Biochemist: One feature of this site on bacterial endonuclease V, a DNA repair enzyme, stands out: a phenylalanine on a target helix, met by residues from both a strand and a helix of a 63-residue minibinder. Here are the two chains.
Target, endonuclease V: MKAARLHPWRVTPAEAAAIQRRLAGLVRVGGALPRPPRLVAGADAAYSRSGGMVFAAVTVHAFPSLELVERRCAARPALFPYVPGLLTFREGPALVDAFGLVACAPDVVIFDGQGILHPRRMGVAAHMGVLLGVPTVGCAKSLLCGRCDEPGTARGAWTAVTGGGERLGACLRTREGVRPVYVSPGFGLGLEAAVETVLSCTTRYRLPEPVRSAHRFAALAKEDFEERAGEDGGVSGSLSDDGRR
Starting binder: MSEEVRRLLRELARFLPGGATARVLRDPEDGSLVVLVDSNTASDETARELFRTAFRLMFPRQR

Structure prediction before any mutation:
């Protein structure tokens, strides 16, 4: 999958925020998926203990079986600083490389991170959706902005996440009695379709299977990298990468 | 271009069950070493072997 070259990645934080404001005008949210999904991808990134390397993974699954079709990973230096709300500029180059390896044509991509549920409406799923030109959904473990009520405890219960009088996302119960996830559209679909996409990709776990699969594959690359770095006699004083996207 | 740089620009391809491969490239824009892994449906053990091989090229042997 080729990403459009709409902006440089090697920019200052101020320039990155300006890029996000500009790209927000290209976001298209609303409606159903253009066609019933046959292929669903998950995407995630992990960081080395030092924070100097990023490992981006994309996994493609058949739908509705959720059987794995392909796994791709790109690893490269993380050259953008850790700044909340700008994390796409740390992992974006590696995500572009990983998507460039994808042979299939996913009908939708679920990211571990935010869609439009973001201060500038430009979470990783929205940003990557603009660059890739495909439907994208953010599925995040924590709330970045906006407010919502606690949803009911049953699987499929959800409440709107609102900001500035708009519905930006959903606080969604994917598993009974487990902490909800925060779903937002990124590109090419509306909120209800994004919720439906996430639910239809969950099994017995809080997170949808494509996201879990991408997370595991990124972690696999990171673990092997860390073993090599330790063998070279240098474990840095680590930078913890708990950043929000 | 030095022999070391020429060697680092080489792709490492490993054909395994499921068509899994790995490449190590230099990004011409910033000179970063980039690892690209196509694991398809290969097992985690196979994918780990590809990562290990690719990352070994990024960390030359210590003396």
The phenylalanine is F217. What surrounds it?

Structural biologist: On the binder, S39, A47 and F51 all touch it. F51 sits mid-helix and also reaches the target's C73, L220, A221 and D224. Beside that helix, a binder strand pairs backbone to backbone with the target strand: V35 with A75, V37 with C73, S39 with R71. Acids face the target's arginines, D27 at R76 and D44 at R71. All of this is computed: the poses and the binding changes alike rest on a structure prediction model's view of the interface, with nothing measured in a lab.

Biochemist: Start on the strand. D38 lies against the target's R72. Say we engineer D38->S into the binder. Gain, loss, or no real change in predicted binding?

Structural biologist: A plain gain, by prediction, so S38 enters the template. The serine still rests against R72, and D30, in a binder loop, now touches the target's L79. That is a small difference, and trading an acid for a neutral residue beside an arginine would not obviously help. The contacts leave the gain largely unexplained.

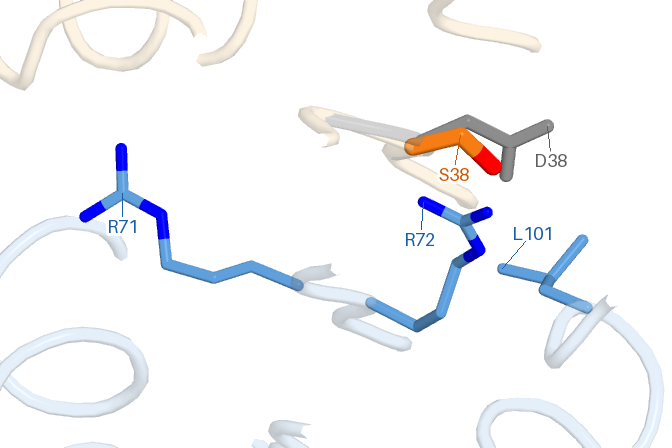
Close-up of D38->S near the target's R71, R72 and L101, with the old side chain gray, the new one orange and the target's residues blue. Here and below, any dashes link polar atoms that lie close in one sampled model; the discussion ignores those that don't recur across predictions.

Biochemist: Now a triple mutant on the binder's second helix: A47->P, F51->V and F55->H. A47 touches F217. F51 covers C73, F217, L220, A221 and D224, while F55 meets the target's own F55, A75, A221, D224, F225 and R228. Does this set reduce the binder's predicted affinity for the target?

Structural biologist: Yes, it reduces it severely, and the template stays as it was. The model can no longer place the binder with confidence, so there are no new contacts to read. Proline tends to disrupt helices, and the other two substitutions give up large aromatic rings. Any of these could plausibly hurt, and the set cannot tell us which did.

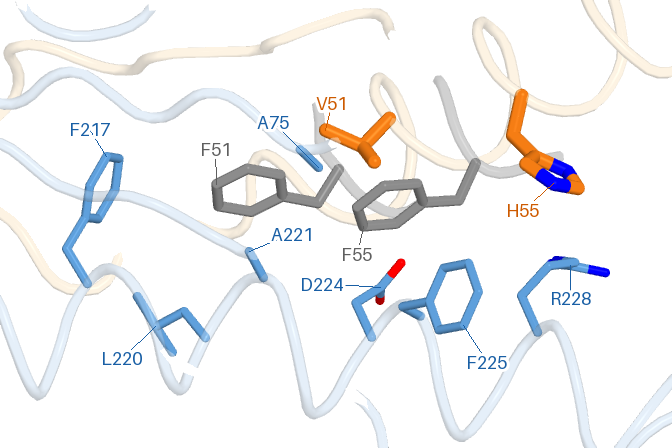
F51->V and F55->H laid onto the earlier design's pose, near the target's A75, F217, L220, A221, D224, F225 and R228.

Biochemist: Further along that helix, M58 packs against the target's M53. Relative to the template, would M58->Q be expected to raise or lower binding?

Structural biologist: Lower it, most likely, and by a lot; M58 stays. Q58 finds no lasting partner on the target. D30 gains a salt bridge with R76, but T41 lets go of V69, A47 of F217, and F59 of R228. With contacts lost at three other positions, the damage seems to spread well beyond the substituted side chain.

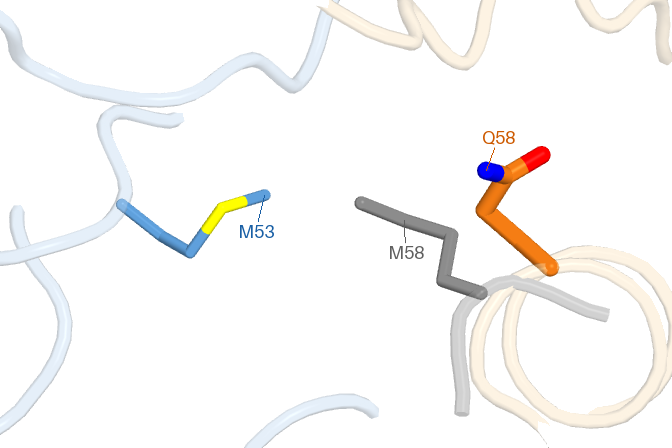
Close-up of M58->Q beside the target's M53.

Biochemist: R56, on the same helix, sits close to the target's R228, positive facing positive. Say we engineer R56->A. Predicted gain, loss, or no real change?

Structural biologist: No real change is predicted, and the template keeps R56. A56 only grazes R228, so the like charges are no longer close. The neighboring R52, however, loses its salt bridge with D224. Relief at one spot and loss at the other may roughly cancel.

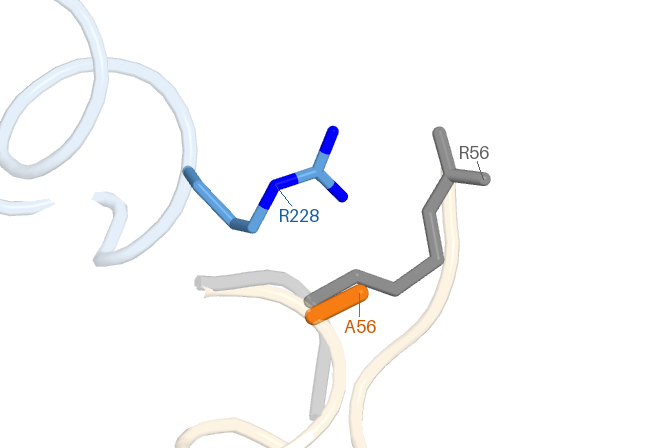
Close-up of R56->A beside the target's R228.

Biochemist: Next, E3->I and R7->Y on the first helix, together with F51->I on the second. E3 and R7 have no steady contact with the target; F51 has the broad set we described. Does the combination reduce predicted affinity?

Structural biologist: Yes, it reduces it greatly, so none of the three is kept. Again the model finds no placement it trusts. Isoleucine has no aromatic ring to offer F217, which makes position 51 a natural suspect. Still, the first-helix substitutions could have disturbed the binder itself, so the cause stays open.

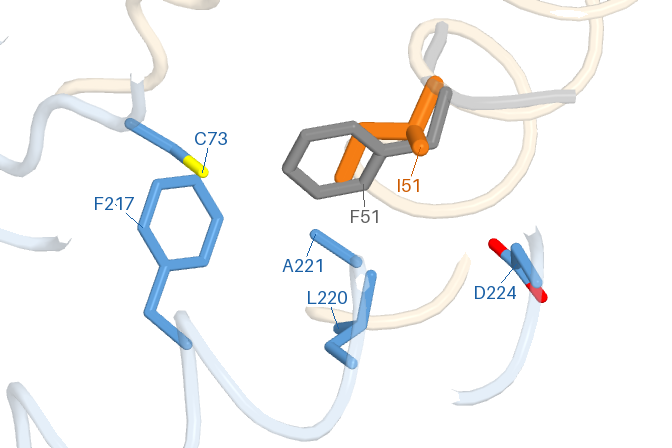
Close-up of F51->I near the target's C73, F217, L220, A221 and D224.

Biochemist: Another triple: T41->G, A47->L and F59->R. T41, in a loop, touches V69. A47 touches F217. F59, near the end of the second helix, lies against F225, R228, A229 and D232. Relative to the template, would this be expected to raise or lower binding?

Structural biologist: Raise it, most likely, by a plain margin, and all three go into the template. G41 gives up V69, L47 still packs on F217, and R59 keeps F225. S39's backbone now hydrogen-bonds to R72, though S39 no longer touches F217, nor F55 D224. Leucine offers F217 more greasy surface than alanine does, which may contribute, but the gain belongs to the set.

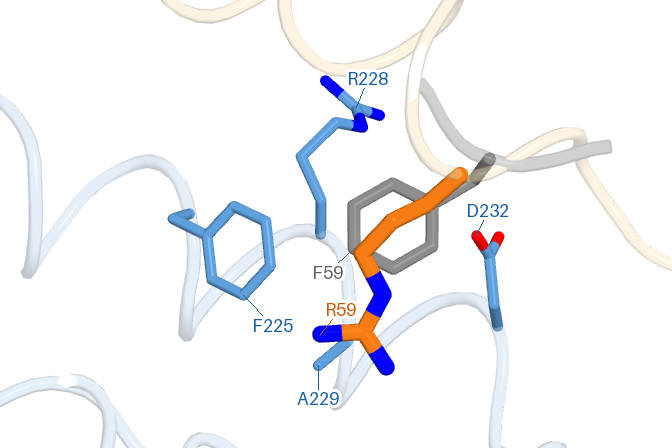
Close-up of F59->R near the target's F225, R228, A229 and D232.

Biochemist: Back on the strand, S38 rests against R72. Say we engineer S38->D into this newer template. Predicted gain, loss, or no real change?

Structural biologist: A large predicted loss, and serine stays. The confident placement disappears. Serine is thus favored over aspartate from both directions, in two different templates. The contacts don't say why, since an acid next to R72 looks reasonable on charge alone.

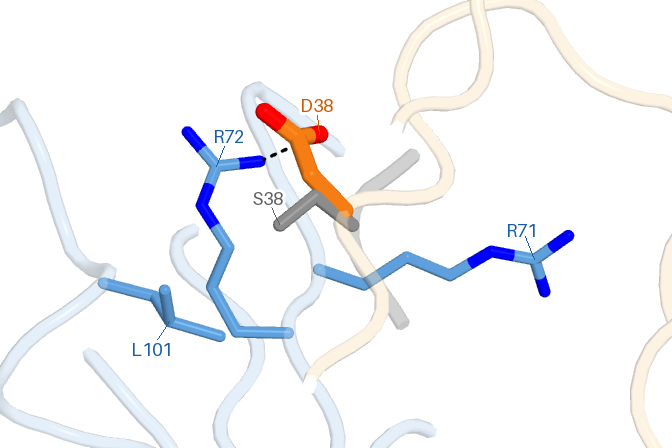
Close-up of S38->D near the target's R71, R72 and L101.

Biochemist: M58 still packs on M53, but positions 41, 47 and 59 have changed around it. Does M58->Q reduce predicted affinity in this template?

Structural biologist: No, it leaves it about as it is, and M58 is retained. Q58 makes only glancing contact with M53, A75 and F225. Meanwhile D27 settles against R76, D30 forms a salt bridge with R76, and F55 reaches D224 again. Those additions may make up for the lost methionine packing. The same substitution was costly earlier, so its effect appears to depend on its surroundings.

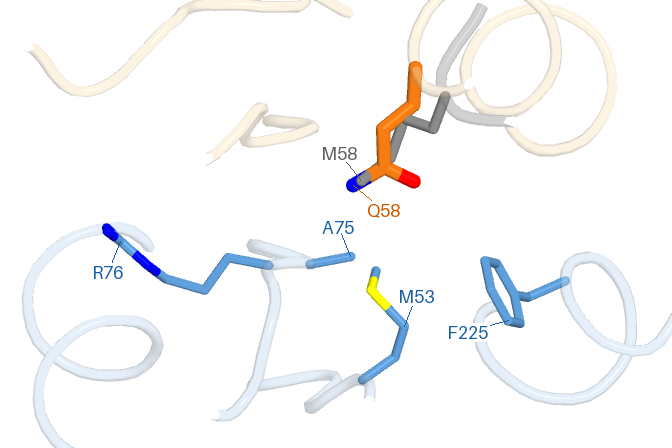
Close-up of M58->Q near the target's M53, A75, R76 and F225.

Biochemist: P60 closes the second helix and has no steady contact with the target. Relative to the template, would P60->A be expected to raise or lower binding?

Structural biologist: Raise it, most likely, and by a wide margin, so A60 joins the template. A60 doesn't touch the target either. The changes are elsewhere: D27 packs on R76, D30 forms a salt bridge with R76, and R52 forms one with E227, while F55 leaves A221. Alanine suits a helix far better than proline, so the likely benefit is to the binder's own shape.

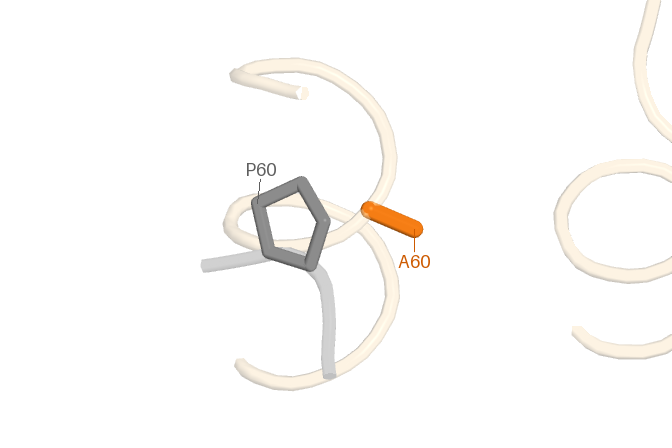
Close-up of P60->A, with no target residue near enough to be drawn.

Biochemist: L47 packs on F217. Say we trim it, L47->V. Predicted gain, loss, or no real change?

Structural biologist: A plain predicted loss; leucine stays. V47 still touches F217, and F55 regains A221, but R52 drops its salt bridge with E227. Valine is the smaller side chain, so it probably covers F217 less fully.

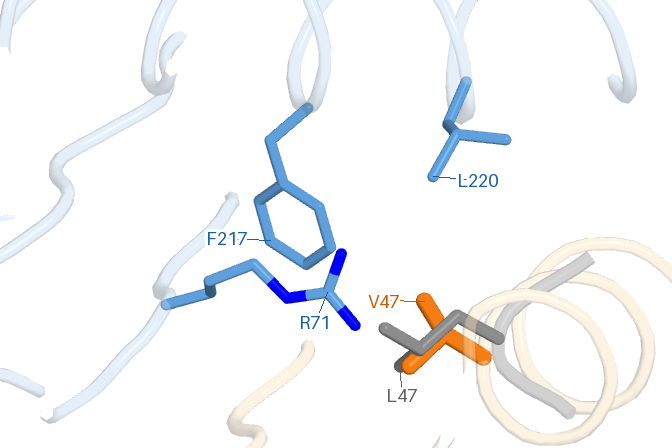
Close-up of L47->V near the target's R71, F217 and L220.

Biochemist: Three neighbors on the strand now: L36->F, V37->E and S38->F. L36 packs on A74 and L101, V37 pairs through its backbone with C73, and S38 lies against R72. Does this mutant have reduced predicted affinity?

Structural biologist: Yes, drastically reduced, and the strand stays as it was. No trustworthy placement survives. Two substitutions add bulk and one adds a negative charge, all within a strand that pairs with the target. That could well upset the pairing, but the blame can't be divided among them.

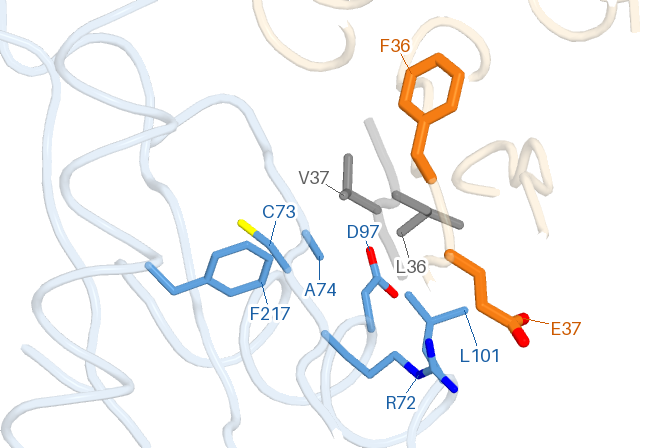
Close-up of L36->F and V37->E near the target's R72, C73, A74, D97, L101 and F217.

Biochemist: Now S39->L, R48->K and F51->Y. S39 bonds through its backbone with R71 and R72. R48 packs on L220 and D224, and F51 keeps its five partners. Relative to the template, would the set be expected to raise or lower binding?

Structural biologist: Lower it, most likely, by a large margin, so the template is unchanged. At first sight the contacts look good. L39 keeps its backbone bonds and adds F217, and Y51 keeps all five partners while its side chain hydrogen-bonds to F217's backbone. L47 also gains L220, and F55 gains A221. Against that, K48 only brushes L220 and D224, D44 leaves L220, M58 leaves M53, and R52 loses E227. Those losses may outweigh the additions, though the contacts hardly account for so large a drop.

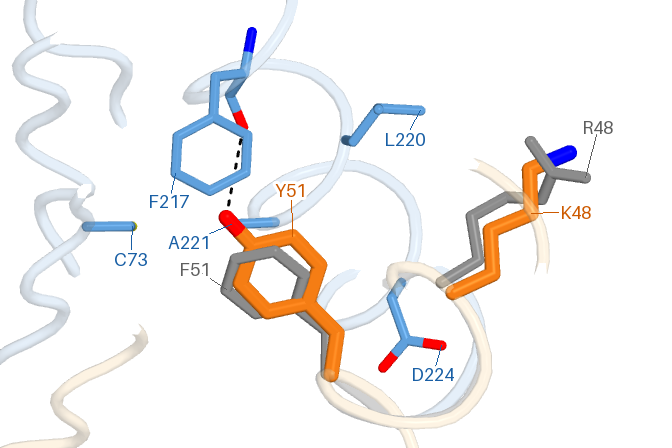
Close-up of R48->K and F51->Y near the target's C73, F217, L220, A221 and D224.

Biochemist: R63, the binder's last residue, has no steady contact with the target. Say we engineer R63->K. Predicted gain, loss, or no real change?

Structural biologist: No real change is predicted, and R63 stays. K63 makes no steady contact either. The positive charge is kept and there was no contact to lose, so a flat result is unsurprising.

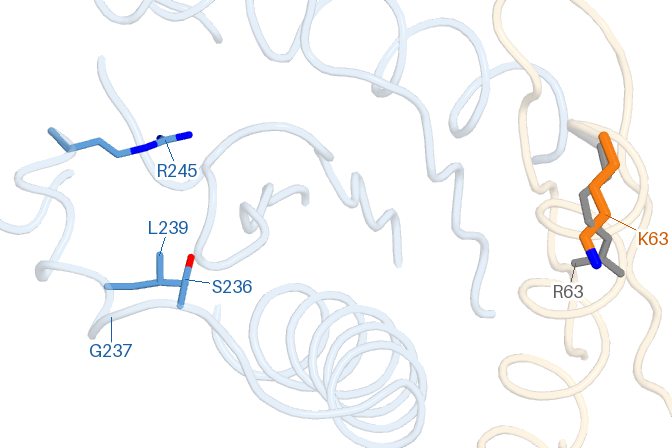
Close-up of R63->K, with the target's S236, G237, L239 and R245 drawn.

Biochemist: Position 51 has only changed in company so far. Take F51->N alone, against C73, F217, L220, A221 and D224. Does it reduce predicted affinity?

Structural biologist: Yes, it reduces it severely, and F51 remains. The binder loses its confident placement, and here a single substitution is responsible. Asparagine is small and polar, a poor replacement for an aromatic ring among F217, L220 and A221.

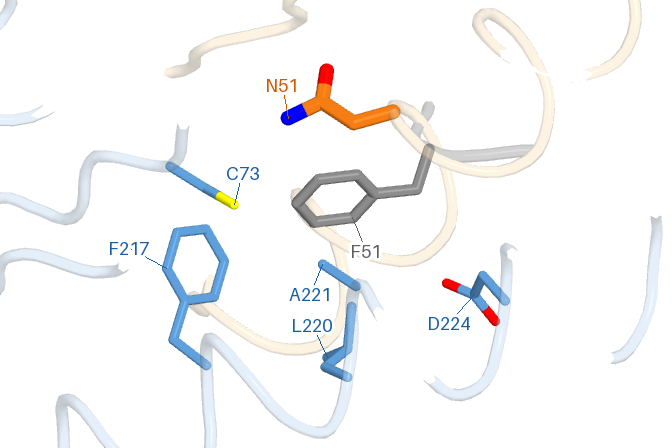
F51->N laid onto the earlier design's pose, near the target's C73, F217, L220, A221 and D224.

Biochemist: Then a longer amide at the same spot, F51->Q, facing the same five residues. Relative to the template, would it be expected to raise or lower binding?

Structural biologist: Lower it, most likely, and again by a lot; the phenylalanine is kept. Confidence in the placement collapses here too. The added length doesn't rescue the amide, which suggests that its polarity and missing ring matter more than its reach.

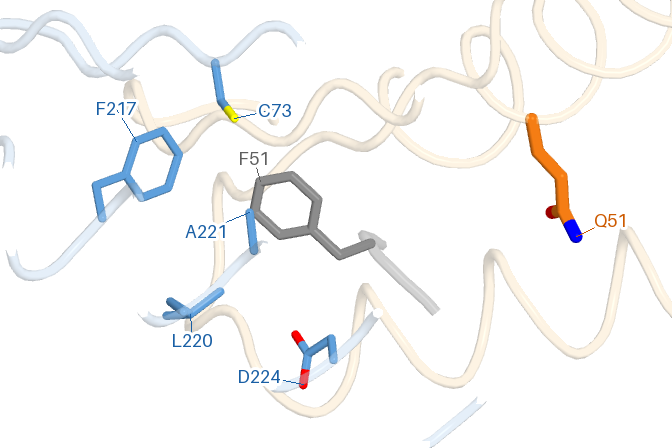
F51->Q laid onto the earlier design's pose, near the target's C73, F217, L220, A221 and D224.

Biochemist: Another set: L33->W, F51->V and R59->Q. L33, on the strand, only grazes A75, R76 and P77. F51 has its usual five partners. R59 packs on F225 and R228, its side chain hydrogen-bonds to F225's backbone, and it forms a salt bridge with D232. Predicted gain, loss, or no real change?

Structural biologist: A plain predicted loss, and none of the three is adopted. W33 still only grazes its neighbors. V51 is left with A221 alone. Q59 hydrogen-bonds to R228 and packs there, but gives up F225 and D232. Glutamine has no charge to pair with D232, and valine is much smaller than phenylalanine; either could contribute, and the set doesn't separate them.

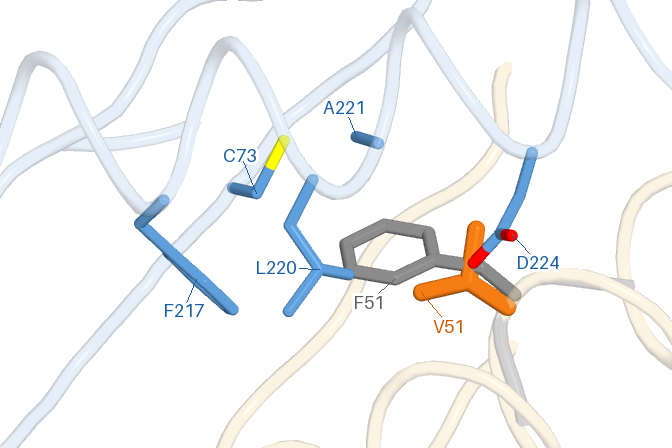
Close-up of F51->V near the target's C73, F217, L220, A221 and D224.

Biochemist: At the chain's end again, R63 still lacks a steady partner. Does R63->S, which removes the charge, reduce predicted affinity?

Structural biologist: No, it leaves it about as it is, and arginine stays in the template. S63 has no steady contact either. Since neither lysine nor serine matters here, the charge at this position is probably not doing much for binding.

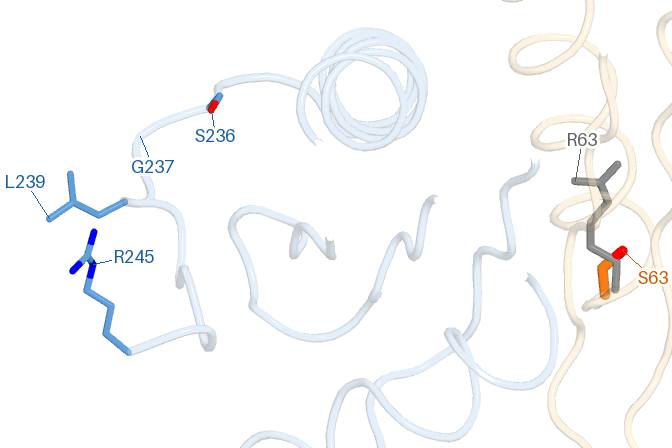
Close-up of R63->S, with the target's S236, G237, L239 and R245 drawn.

Biochemist: So which design ends up as the best?

Structural biologist: The one that took shape with P60->A. It carries D38->S, T41->G, A47->L, F59->R and P60->A, and its predicted binding is far better than the starting binder's.
Best design: MSEEVRRLLRELARFLPGGATARVLRDPEDGSLVVLVSSNGASDETLRELFRTAFRLMRARQR

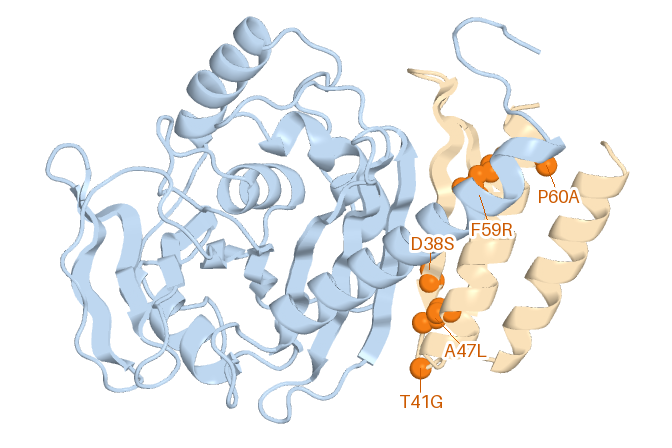
The whole final complex, target pale blue and binder pale orange, with the side chains that differ from the start as orange spheres.

Biochemist: What, then, does this target want from a binder?

Structural biologist: First, the predictions favor a large aromatic at position 51, set among F217, L220 and A221. Asparagine and glutamine each fail there alone. Valine, isoleucine and tyrosine appear only in losing sets, so the case against them is weaker. Next to it, position 47 favors leucine over valine against F217.

Biochemist: And the strand?

Structural biologist: Keep the backbone pairing of V35, V37 and S39 with the target's A75, C73 and R71. Serine is favored at 38, and aspartate is best avoided there, even with R72 alongside. L36 covers A74 and L101; the one set that altered it failed, which is only a hint to leave it alone.

Biochemist: What about charge?

Structural biologist: The target's arginines appear to welcome acids at the right places: D27 and D30 at R76, D44 at R71. None of those was tested by substitution, so that rests on the modelled contacts. R59, which can reach both F225 and D232, looks useful, but it arrived in a winning set and left in a losing one. R56 beside R228 earns little, at least in the template where alanine replaced it.

Biochemist: And the rest?

Structural biologist: Avoid proline at 60, where alanine is strongly favored without touching the target at all. Treat M58 with care, since glutamine was costly in one template and harmless in another. Position 63 seems free to vary. These are leanings of a model, and whether any of these designs truly binds remains unknown.